# Substitutions in a minibinder against a Naegleria nucleoid-associated protein

The target is a nucleoid-associated protein from Naegleria.

Target sequence: MFNPGNLSKYLHLFQTSRMGKIGEKLTALRGHGEAGGLVRVTMTGLGKIEKLELDDKLSGKSLETIEDLVVSACNLAKDDLERQTTEEMMKLRSDPELLALFSQMFKKPGENY

Starting binder: MKKKKIIKFLSPEERIELLEYYIKKMDEQLEDLEEIKKDLKEEIKELKKKGKKDDEEFEELIELLNEVQDEIYILKRIHKALKKVLKEEEKD

In silico complex, binder last:
Amino acid sequence: MFNPGNLSKYLHLFQTSRMGKIGEKLTALRGHGEAGGLVRVTMTGLGKIEKLELDDKLSGKSLETIEDLVVSACNLAKDDLERQTTEEMMKLRSDPELLALFSQMFKKPGENY
Amino acid sequence: MKKKKIIKFLSPEERIELLEYYIKKMDEQLEDLEEIKKDLKEEIKELKKKGKKDDEEFEELIELLNEVQDEIYILKRIHKALKKVLKEEEKD
């Protein structure tokens, strides 16, 4: 049963859970995958396939081969996105602006910025 | 020139503790978001059963569900990446 008070609760909880600028940075990234030189996939920072490019040479390949190449390219695009995300988070080791963003999101008791 | 290197003033043990804290807080945040997602799906399902899928309120709930799902995805990416950063800190 829908309850207007529940919607307000959900909106409040959601807005306090958002990653803000960190989320914006990661959403702007693009993951790229290529398989066999014949299939290229571009994945958005939200994990959605933005572009699929198929080389004309695929017309001579079996359906199973094409399917395998597409799956491989998609997985490689996801791996690339994960690699870039890790590189961004490694900056916590040396980037005070990134640390400040995390500290604002996850304020420890008694911690000041 | 004075650099903003606050985290480098922490000991290796303090950096590990901070990363563990962030990972823990992200686990908690993900649990909250998953509960919100579940509740939103149930509310949307109930509105469909009442034939209200064309209402502006229904559309708002769908949009909110999509935003929550996107946030969960982003948080899971960060969470996984922080675990890798923690692994690297433990090796240093």
């Amino acid at each position: 049963m829908f309850n207007p008070g529940n919607l307000s609760k959900y909106l409040h909880l959601f807005q306090t859970s958002r990653m803000g600028k960190i989320g914006e940075k990661l959403t702007a990234l693009r993951g790229h995958g290529e398989a066999g030189g014949l299939v290229r996939v571009t994945m958005t920072g939200l994990g959605k396939i933005e572009k699929l490019e198929l080389d004309d040479k695929l017309s001579g390949k079996s359906l199973e081969t094409i399917e395998d190449l597409v799956v491989s390219a998609c997985n490689l695009a996801k791996d690339d996105l994960e690699r870039q995300t890790t590189e961004e988070m490694m900056k916590l080791r040396s980037d005070p602006e990134l640390l400040a963003l995390f500290s604002q999101m996850f304020k420890k008791p008694g911690e000041n910025y | 020139m004075k650099k903003k290197k606050i985290i480098k003033f922490l000991s290796p043990e303090e950096r590990i503790e901070l990363l563990e804290y962030y990972i823990k807080k992200m686990d908690e945040q993900l649990e909250d978001l998953e509960e919100i997602k579940k509740d939103l799906k149930e509310e949307i399902k109930e509105l469909k059963k009442k034939g209200k899928k064309d209402d502006e309120e229904f559309e708002e709930l769908i949009e909110l569900l999509n935003e929550v799902q996107d946030e969960i995805y982003i948080l899971k990416r960060i969470h996984k990446a922080l675990k890798k950063v923690l692994k690297e800190e433990e090796k240093d």

Every structure and binding outcome here is a computational prediction, not a measurement.

## Mutant 1: I36W/K84I/E88V

In the starting binder, our baseline, Ile36 grazes target Tyr10, while Lys84 and Glu88 rest on target Thr86 and Met90. If tested, this mutant should come out level with the baseline, so it is not kept. Trp36 reaches target Tyr10 and Phe14, and Val88 adds target Arg93, but extra contact brings no evident benefit.

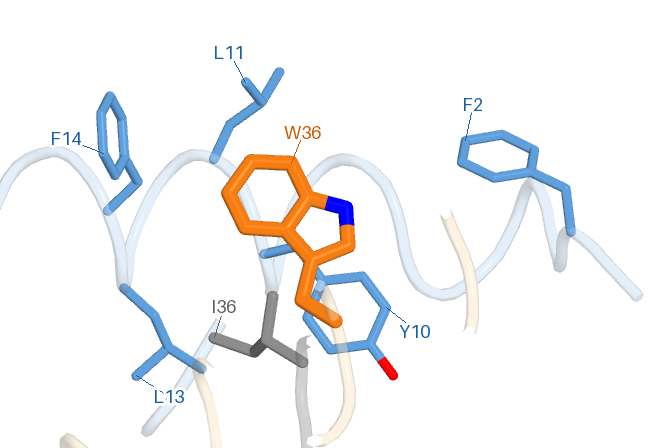
I36W near target Tyr10 and Phe14, with the old side chain gray, the new one orange and target residues blue. Only one of the repeated predictions is pictured each time, with dashes for its possible hydrogen bonds; the text goes by what most predictions agree on, which may be fewer bonds.

## Mutant 2: E71K/R77Y

Binder Glu71 touches target Phe14, while binder Arg77 hydrogen-bonds to the target's Thr85 and its backbone at Leu26 and Gly45. The pair may render the binder far less potent, and is dropped. No reliable bound structure emerges. Tyrosine probably cannot reproduce arginine's hydrogen bonds, though the charge reversal at 71 could also matter.

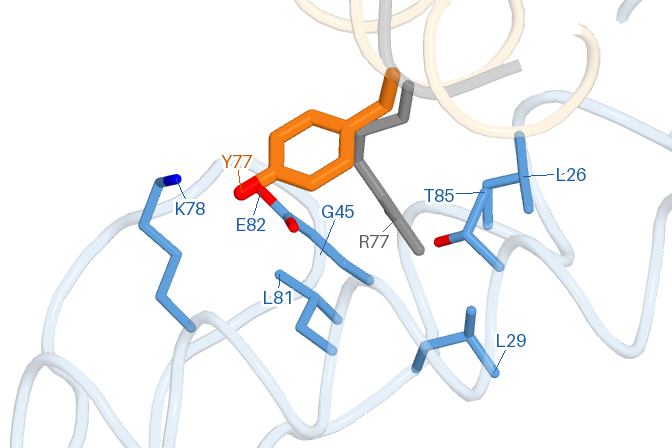
R77Y near target Leu26, Gly45 and Thr85.

## Mutant 3: I7L/K8Y/Y73P

Binder Ile7 meets target Leu99, Lys8 has no stable partner, and Tyr73 covers target Leu46 and Gly47. This variant loses predicted affinity and is discarded. Leu7 and Pro73 make no lasting contact, and Tyr8 only brushes target Pro96. Proline, lacking a backbone NH, may disturb the binder's second helix.

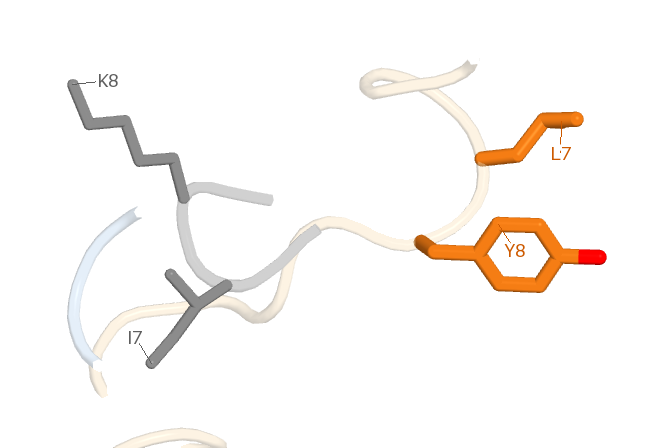
I7L/K8Y, with the old binder superimposed on the new pose.

## Mutant 4: K8R/L61M/A81L

Binder Lys8 is unengaged, Leu61 touches target Phe2, and Ala81 sits against target Thr85, Thr86 and Met89. In the model, this variant seems to bind far less strongly, so the baseline stays. Its placement is uncertain. Leucine may be too bulky where alanine lets the helices approach closely.

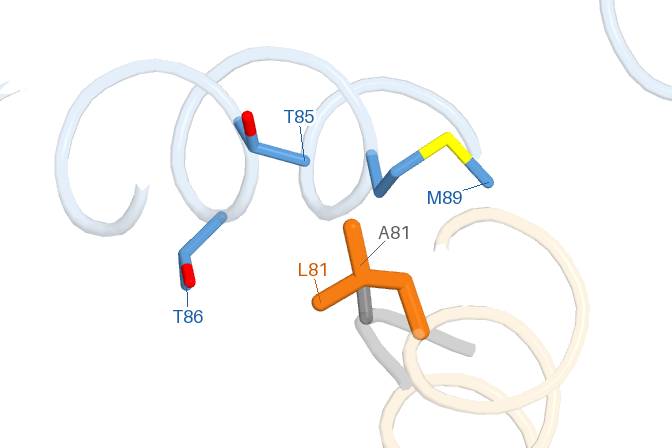
A81L beside target Thr85, Thr86 and Met89.

## Mutant 5: K8L/L64F/Y73F

Binder Lys8 is free, Leu64 skims target Leu7 and Leu11, and Tyr73 lies on target Leu46 and Gly47. From what the model says, these substitutions likely enhance binding, and all three enter the baseline. Leu8 meets target Pro96, Phe64 settles against target Tyr10, Leu11 and Phe14, and Phe73 adds target Leu81. Better burial of nonpolar surface is a plausible shared cause.

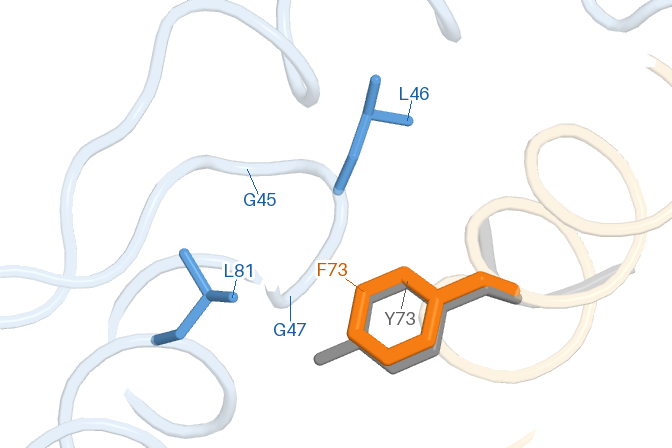
Y73F beside target Leu46, Gly47 and Leu81.

## Mutant 6: K25A/E43D

Binder Lys25 and Glu43 lean on target Phe106 and Phe2, respectively. If tested, this mutant should fall behind the baseline, which stands. Ala25 hardly reaches Phe106. Asp43 forms a salt bridge with target Lys9 and a hydrogen bond to target Tyr10, but binder Asp39 loses its own bond to that tyrosine. The new polar links may not repay the lost packing.

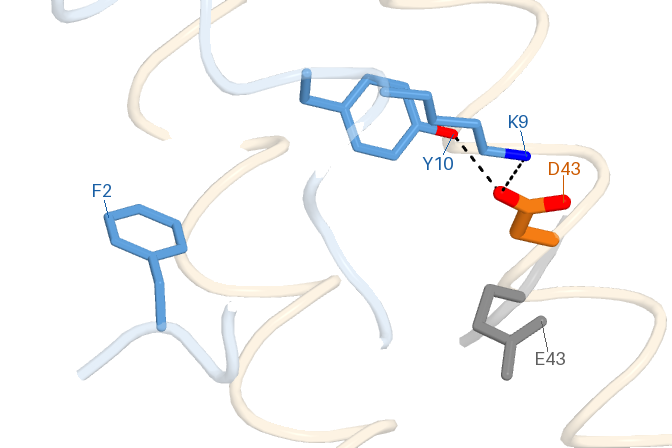
E43D near target Phe2, Lys9 and Tyr10.

## Mutant 7: K3V/I36V/D39P

Binder Lys3 is unengaged, Ile36 contacts target Tyr10 and Leu13, and Asp39 hydrogen-bonds to that tyrosine. The substitutions may make the binder less potent, and are not kept. Val3 stays free, Val36 retains only Tyr10, and Pro39 loses contact. Both reduced packing and a proline in the binder's first helix could contribute.

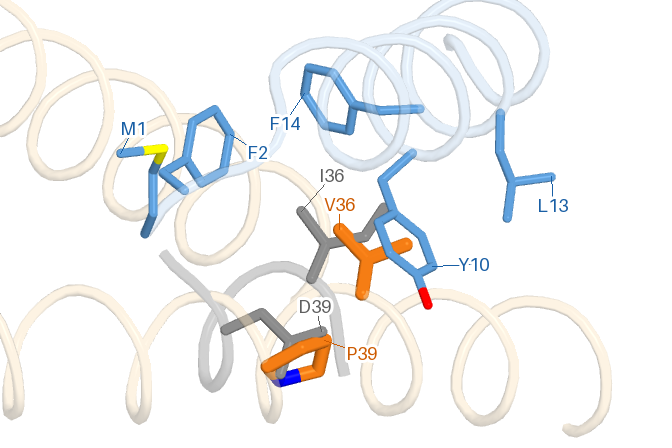
I36V/D39P near target Tyr10 and Leu13.

## Mutant 8: I7G/E43R/L75F

Binder Ile7 now lacks a stable partner, while Glu43 touches target Phe2 and Leu75 touches target Met19. This variant loses much of its predicted affinity and is discarded. None of the new residues holds a contact, and binder Asp39 releases target Tyr10. The binder appears to shift, though the contacts do not reveal which substitution is responsible.

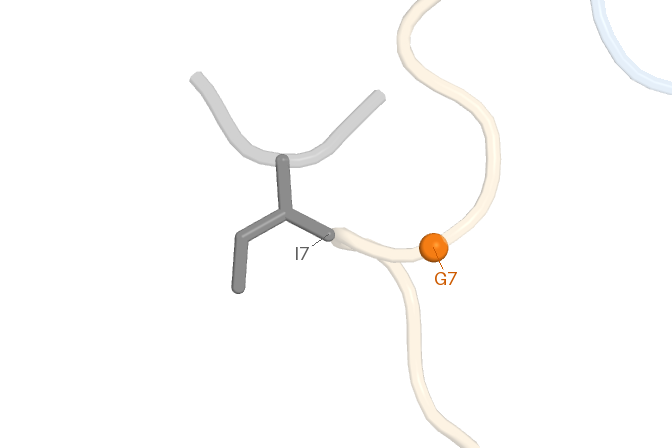
I7G, with the old binder overlaid on the new pose.

## Mutant 9: R15W/L40I/I74L

Binder Arg15 has no regular partner, Leu40 meets target Phe2, and Ile74 meets target Leu46. In the model, this variant seems to bind more strongly, and it becomes the baseline. Trp15 lies against target Leu92 and Arg93, Ile40 lets go, and Leu74 lightly touches target Gly23, Leu26, Thr27 and Leu46. Binder Leu10's backbone also hydrogen-bonds to target Arg93. Anchoring around that arginine may outweigh the losses, although no substitution is tested alone.

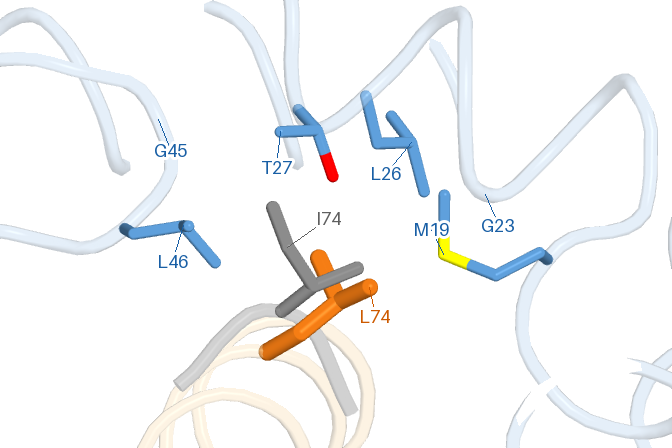
I74L among target Gly23, Leu26, Thr27 and Leu46.

## Mutant 10: Q29I/F73L/K80R

Binder Gln29 touches target Phe106 and hydrogen-bonds to target Met105's backbone. Binder Phe73 covers target Leu46 and Gly47, and Lys80 pairs with target Glu82. The model suggests little effect on binding, so the baseline stays. Ile29 keeps the packing without the hydrogen bond, and Leu73 makes only glancing contact. Arg80 preserves the salt bridge but nears the positive target Lys78. These features may tolerate some variation.

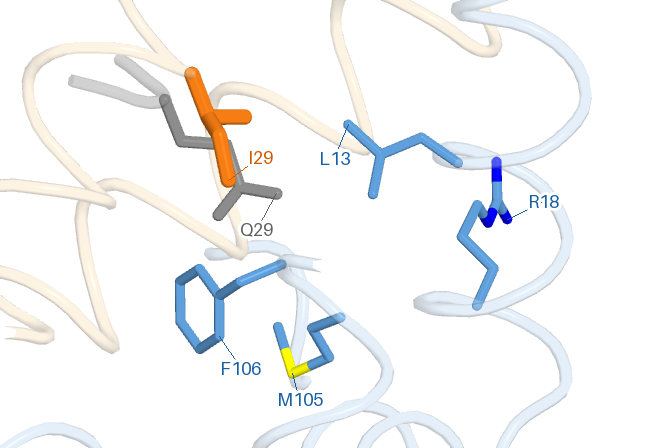
Q29I near target Met105 and Phe106.

## Mutant 11: K2P/F64L/E71Y

Binder Lys2 is free, Phe64 contacts target Leu7, Tyr10 and Leu11, and Glu71 contacts target Phe14 and Arg18. If tested, this mutant should match the baseline, and it is not adopted. Pro2 remains free, and Leu64 trades target Leu7 for Phe14. Tyr71 spreads across target Phe14, Ser17, Arg18 and Met19, with hydrogen bonds to the target backbone. A gain at 71 might offset a loss at 64, or both may be neutral.

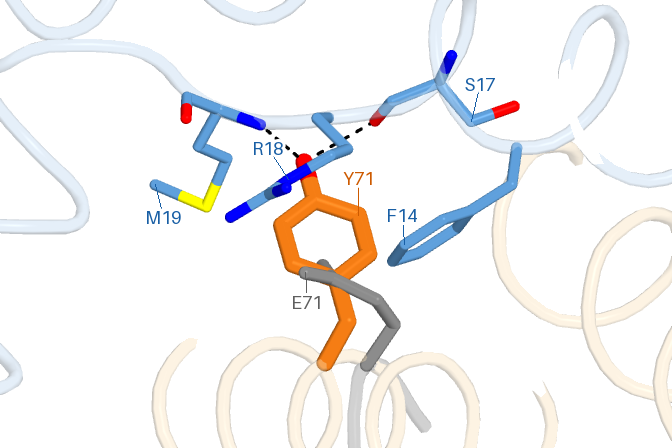
E71Y beside target Phe14, Ser17, Arg18 and Met19.

## Mutant 12: F64V/A81R/L82V

Binder Phe64 rests on target Leu7, Tyr10 and Leu11, Ala81 on target Thr85, Thr86 and Met89, and Leu82 on target Met89 and Phe102. The substitutions may leave the binder far less potent, and are dropped. The model finds no dependable complex. Arginine could crowd the helix contact, while the smaller valines could leave gaps.

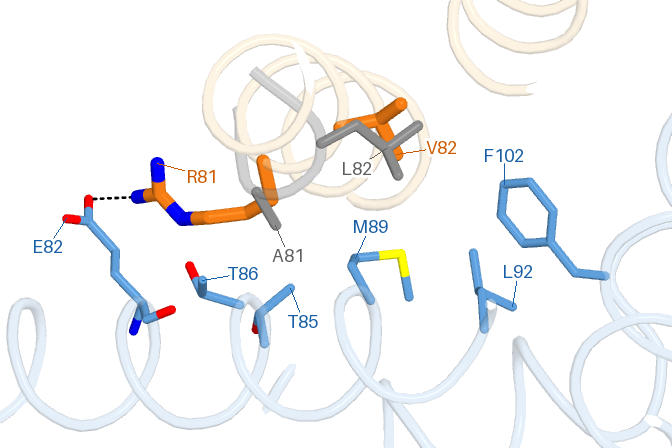
A81R/L82V near target Thr85, Thr86, Met89 and Phe102.

## Mutant 13: L33H/A81R

Binder Leu33 touches target Phe14, and Ala81 faces target Thr85, Thr86 and Met89. This variant suffers a large loss of predicted affinity and is set aside. His33 merely grazes target Leu13, and Arg81 contacts target Glu82 and the threonines but not Met89. Binder Arg77 and Lys80 lose packing nearby, consistent with crowding at 81, though the more polar histidine may share the blame.

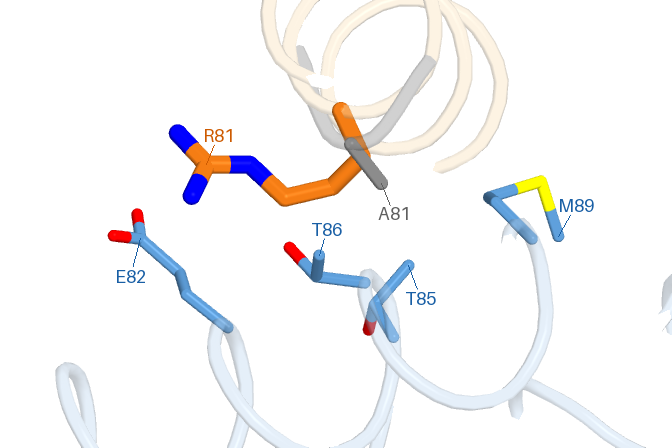
A81R beside target Glu82, Thr85, Thr86 and Met89.

## Mutant 14: E57D/L61Y/F64Y

Binder Glu57 and Leu61 just brush target Pro4 and Leu7, while Phe64 contacts target Leu7, Tyr10 and Leu11. In the model, this variant seems to bind about as strongly as the baseline, which stays. Asp57 loses contact, Tyr61 rests on target Leu7, and Tyr64 meets target Leu7, Leu11 and Phe14. This nonpolar patch apparently accepts either aromatic ring at 64.

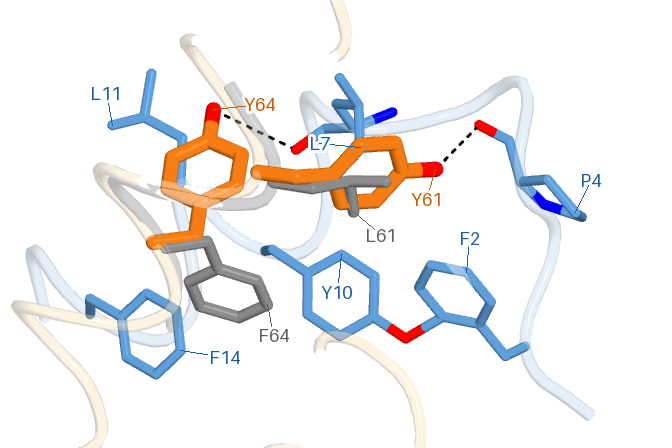
F64Y/L61Y near target Leu7, Leu11 and Phe14.

## Mutant 15: L8I/A81L/K84P

Binder Leu8 touches target Pro96, Ala81 abuts target Thr85, Thr86 and Met89, and Lys84 touches target Thr86. By the model's account, these substitutions likely diminish binding greatly, so none is kept. No trustworthy arrangement results. Bulk at 81 is again suspect, and Pro84 may distort the same helix.

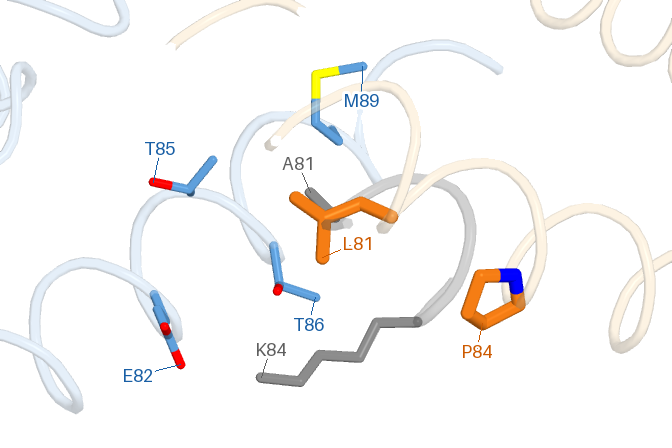
A81L/K84P near target Thr85, Thr86 and Met89.

## Mutant 16: L8F/F64D/A81I

Binder Leu8 meets target Pro96, Phe64 meets target Leu7, Tyr10 and Leu11, and Ala81 meets target Thr85, Thr86 and Met89. If tested, this mutant should trail far behind the baseline, which stands. Phe8 adds target Ser94, but Asp64 touches only target Ser8. Ile81 keeps alanine's partners, yet binder Arg77 loses its hydrogen bond to target Leu26. Charge facing a nonpolar patch and crowding at 81 are both plausible causes.

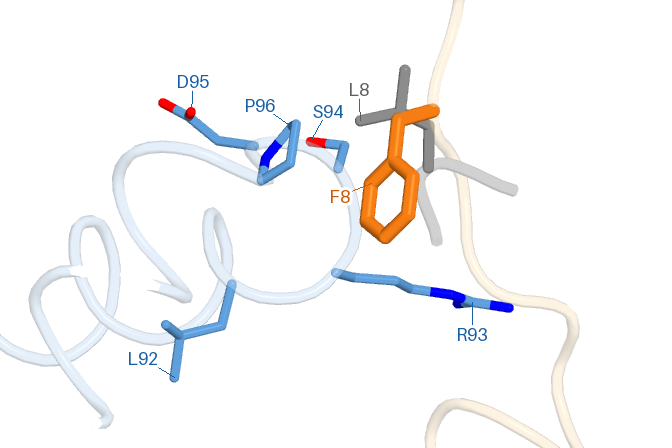
L8F near target Ser94 and Pro96.

## Mutant 17: E71F/V85I

Binder Glu71 touches target Phe14 and Arg18, and Val85 touches target Met89 and Met90. The pair may render the binder more potent, and both join the baseline. Phe71 adds target Met19 and Ile85 adds target Thr86, while binder Leu10 gains a backbone-to-backbone hydrogen bond with target Arg93. Fuller nonpolar packing probably helps, but since Tyr71 brought no net gain in mutant 11, the ring alone cannot be credited.

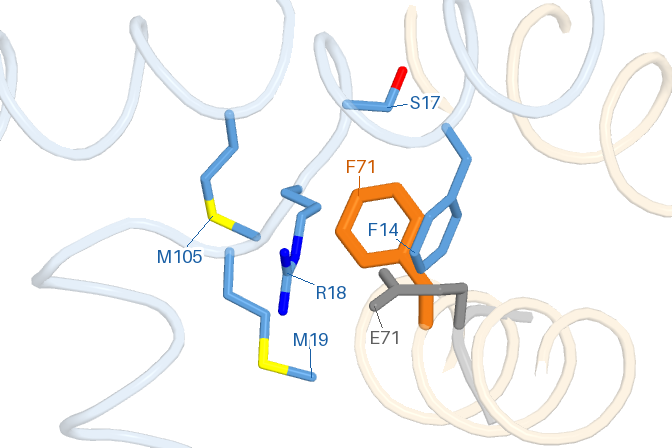
E71F beside target Phe14, Arg18 and Met19.

## What the predictions favor

The best design is mutant 17, which carries K8L/R15W/L40I/L64F/E71F/Y73F/I74L/V85I and is predicted to bind far more strongly than the starting binder.

Final binder: MKKKKIILFLSPEEWIELLEYYIKKMDEQLEDLEEIKKDIKEEIKELKKKGKKDDEEFEELIEFLNEVQDFIFLLKRIHKALKKILKEEEKD

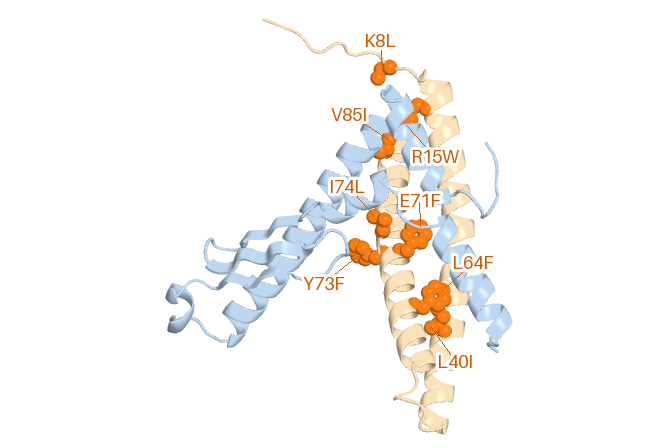
The whole final complex, with the target pale blue, the binder pale orange and side chains that differ from the start as orange spheres.

The predictions favor a largely nonpolar second helix with a few polar anchors. Aromatic rings at binder positions 64 and 71 suit the target surface from Leu7 to Met19, although Leu64 is tolerated alongside Tyr71. Binder Phe73, Leu74 and Ile78 cover the region around target Leu26 and Leu46, and Leu82 and Ile85 cover target Met89. Among them, binder Arg77 supplies hydrogen bonds, while an acid at 70 and a base at 80 pair with target Lys48 and Glu82.

Elsewhere, binder Trp15 and the loop from Leu8 to Leu10 gather around target Arg93, and binder Tyr22, Lys25, Met26 and Gln29 surround target Phe106.

The predictions also favor keeping binder position 81 small: every mutant enlarging it fares far worse, though always with other substitutions present. With the same caveat, they argue against prolines within the helices, charge at 64 and replacing Arg77.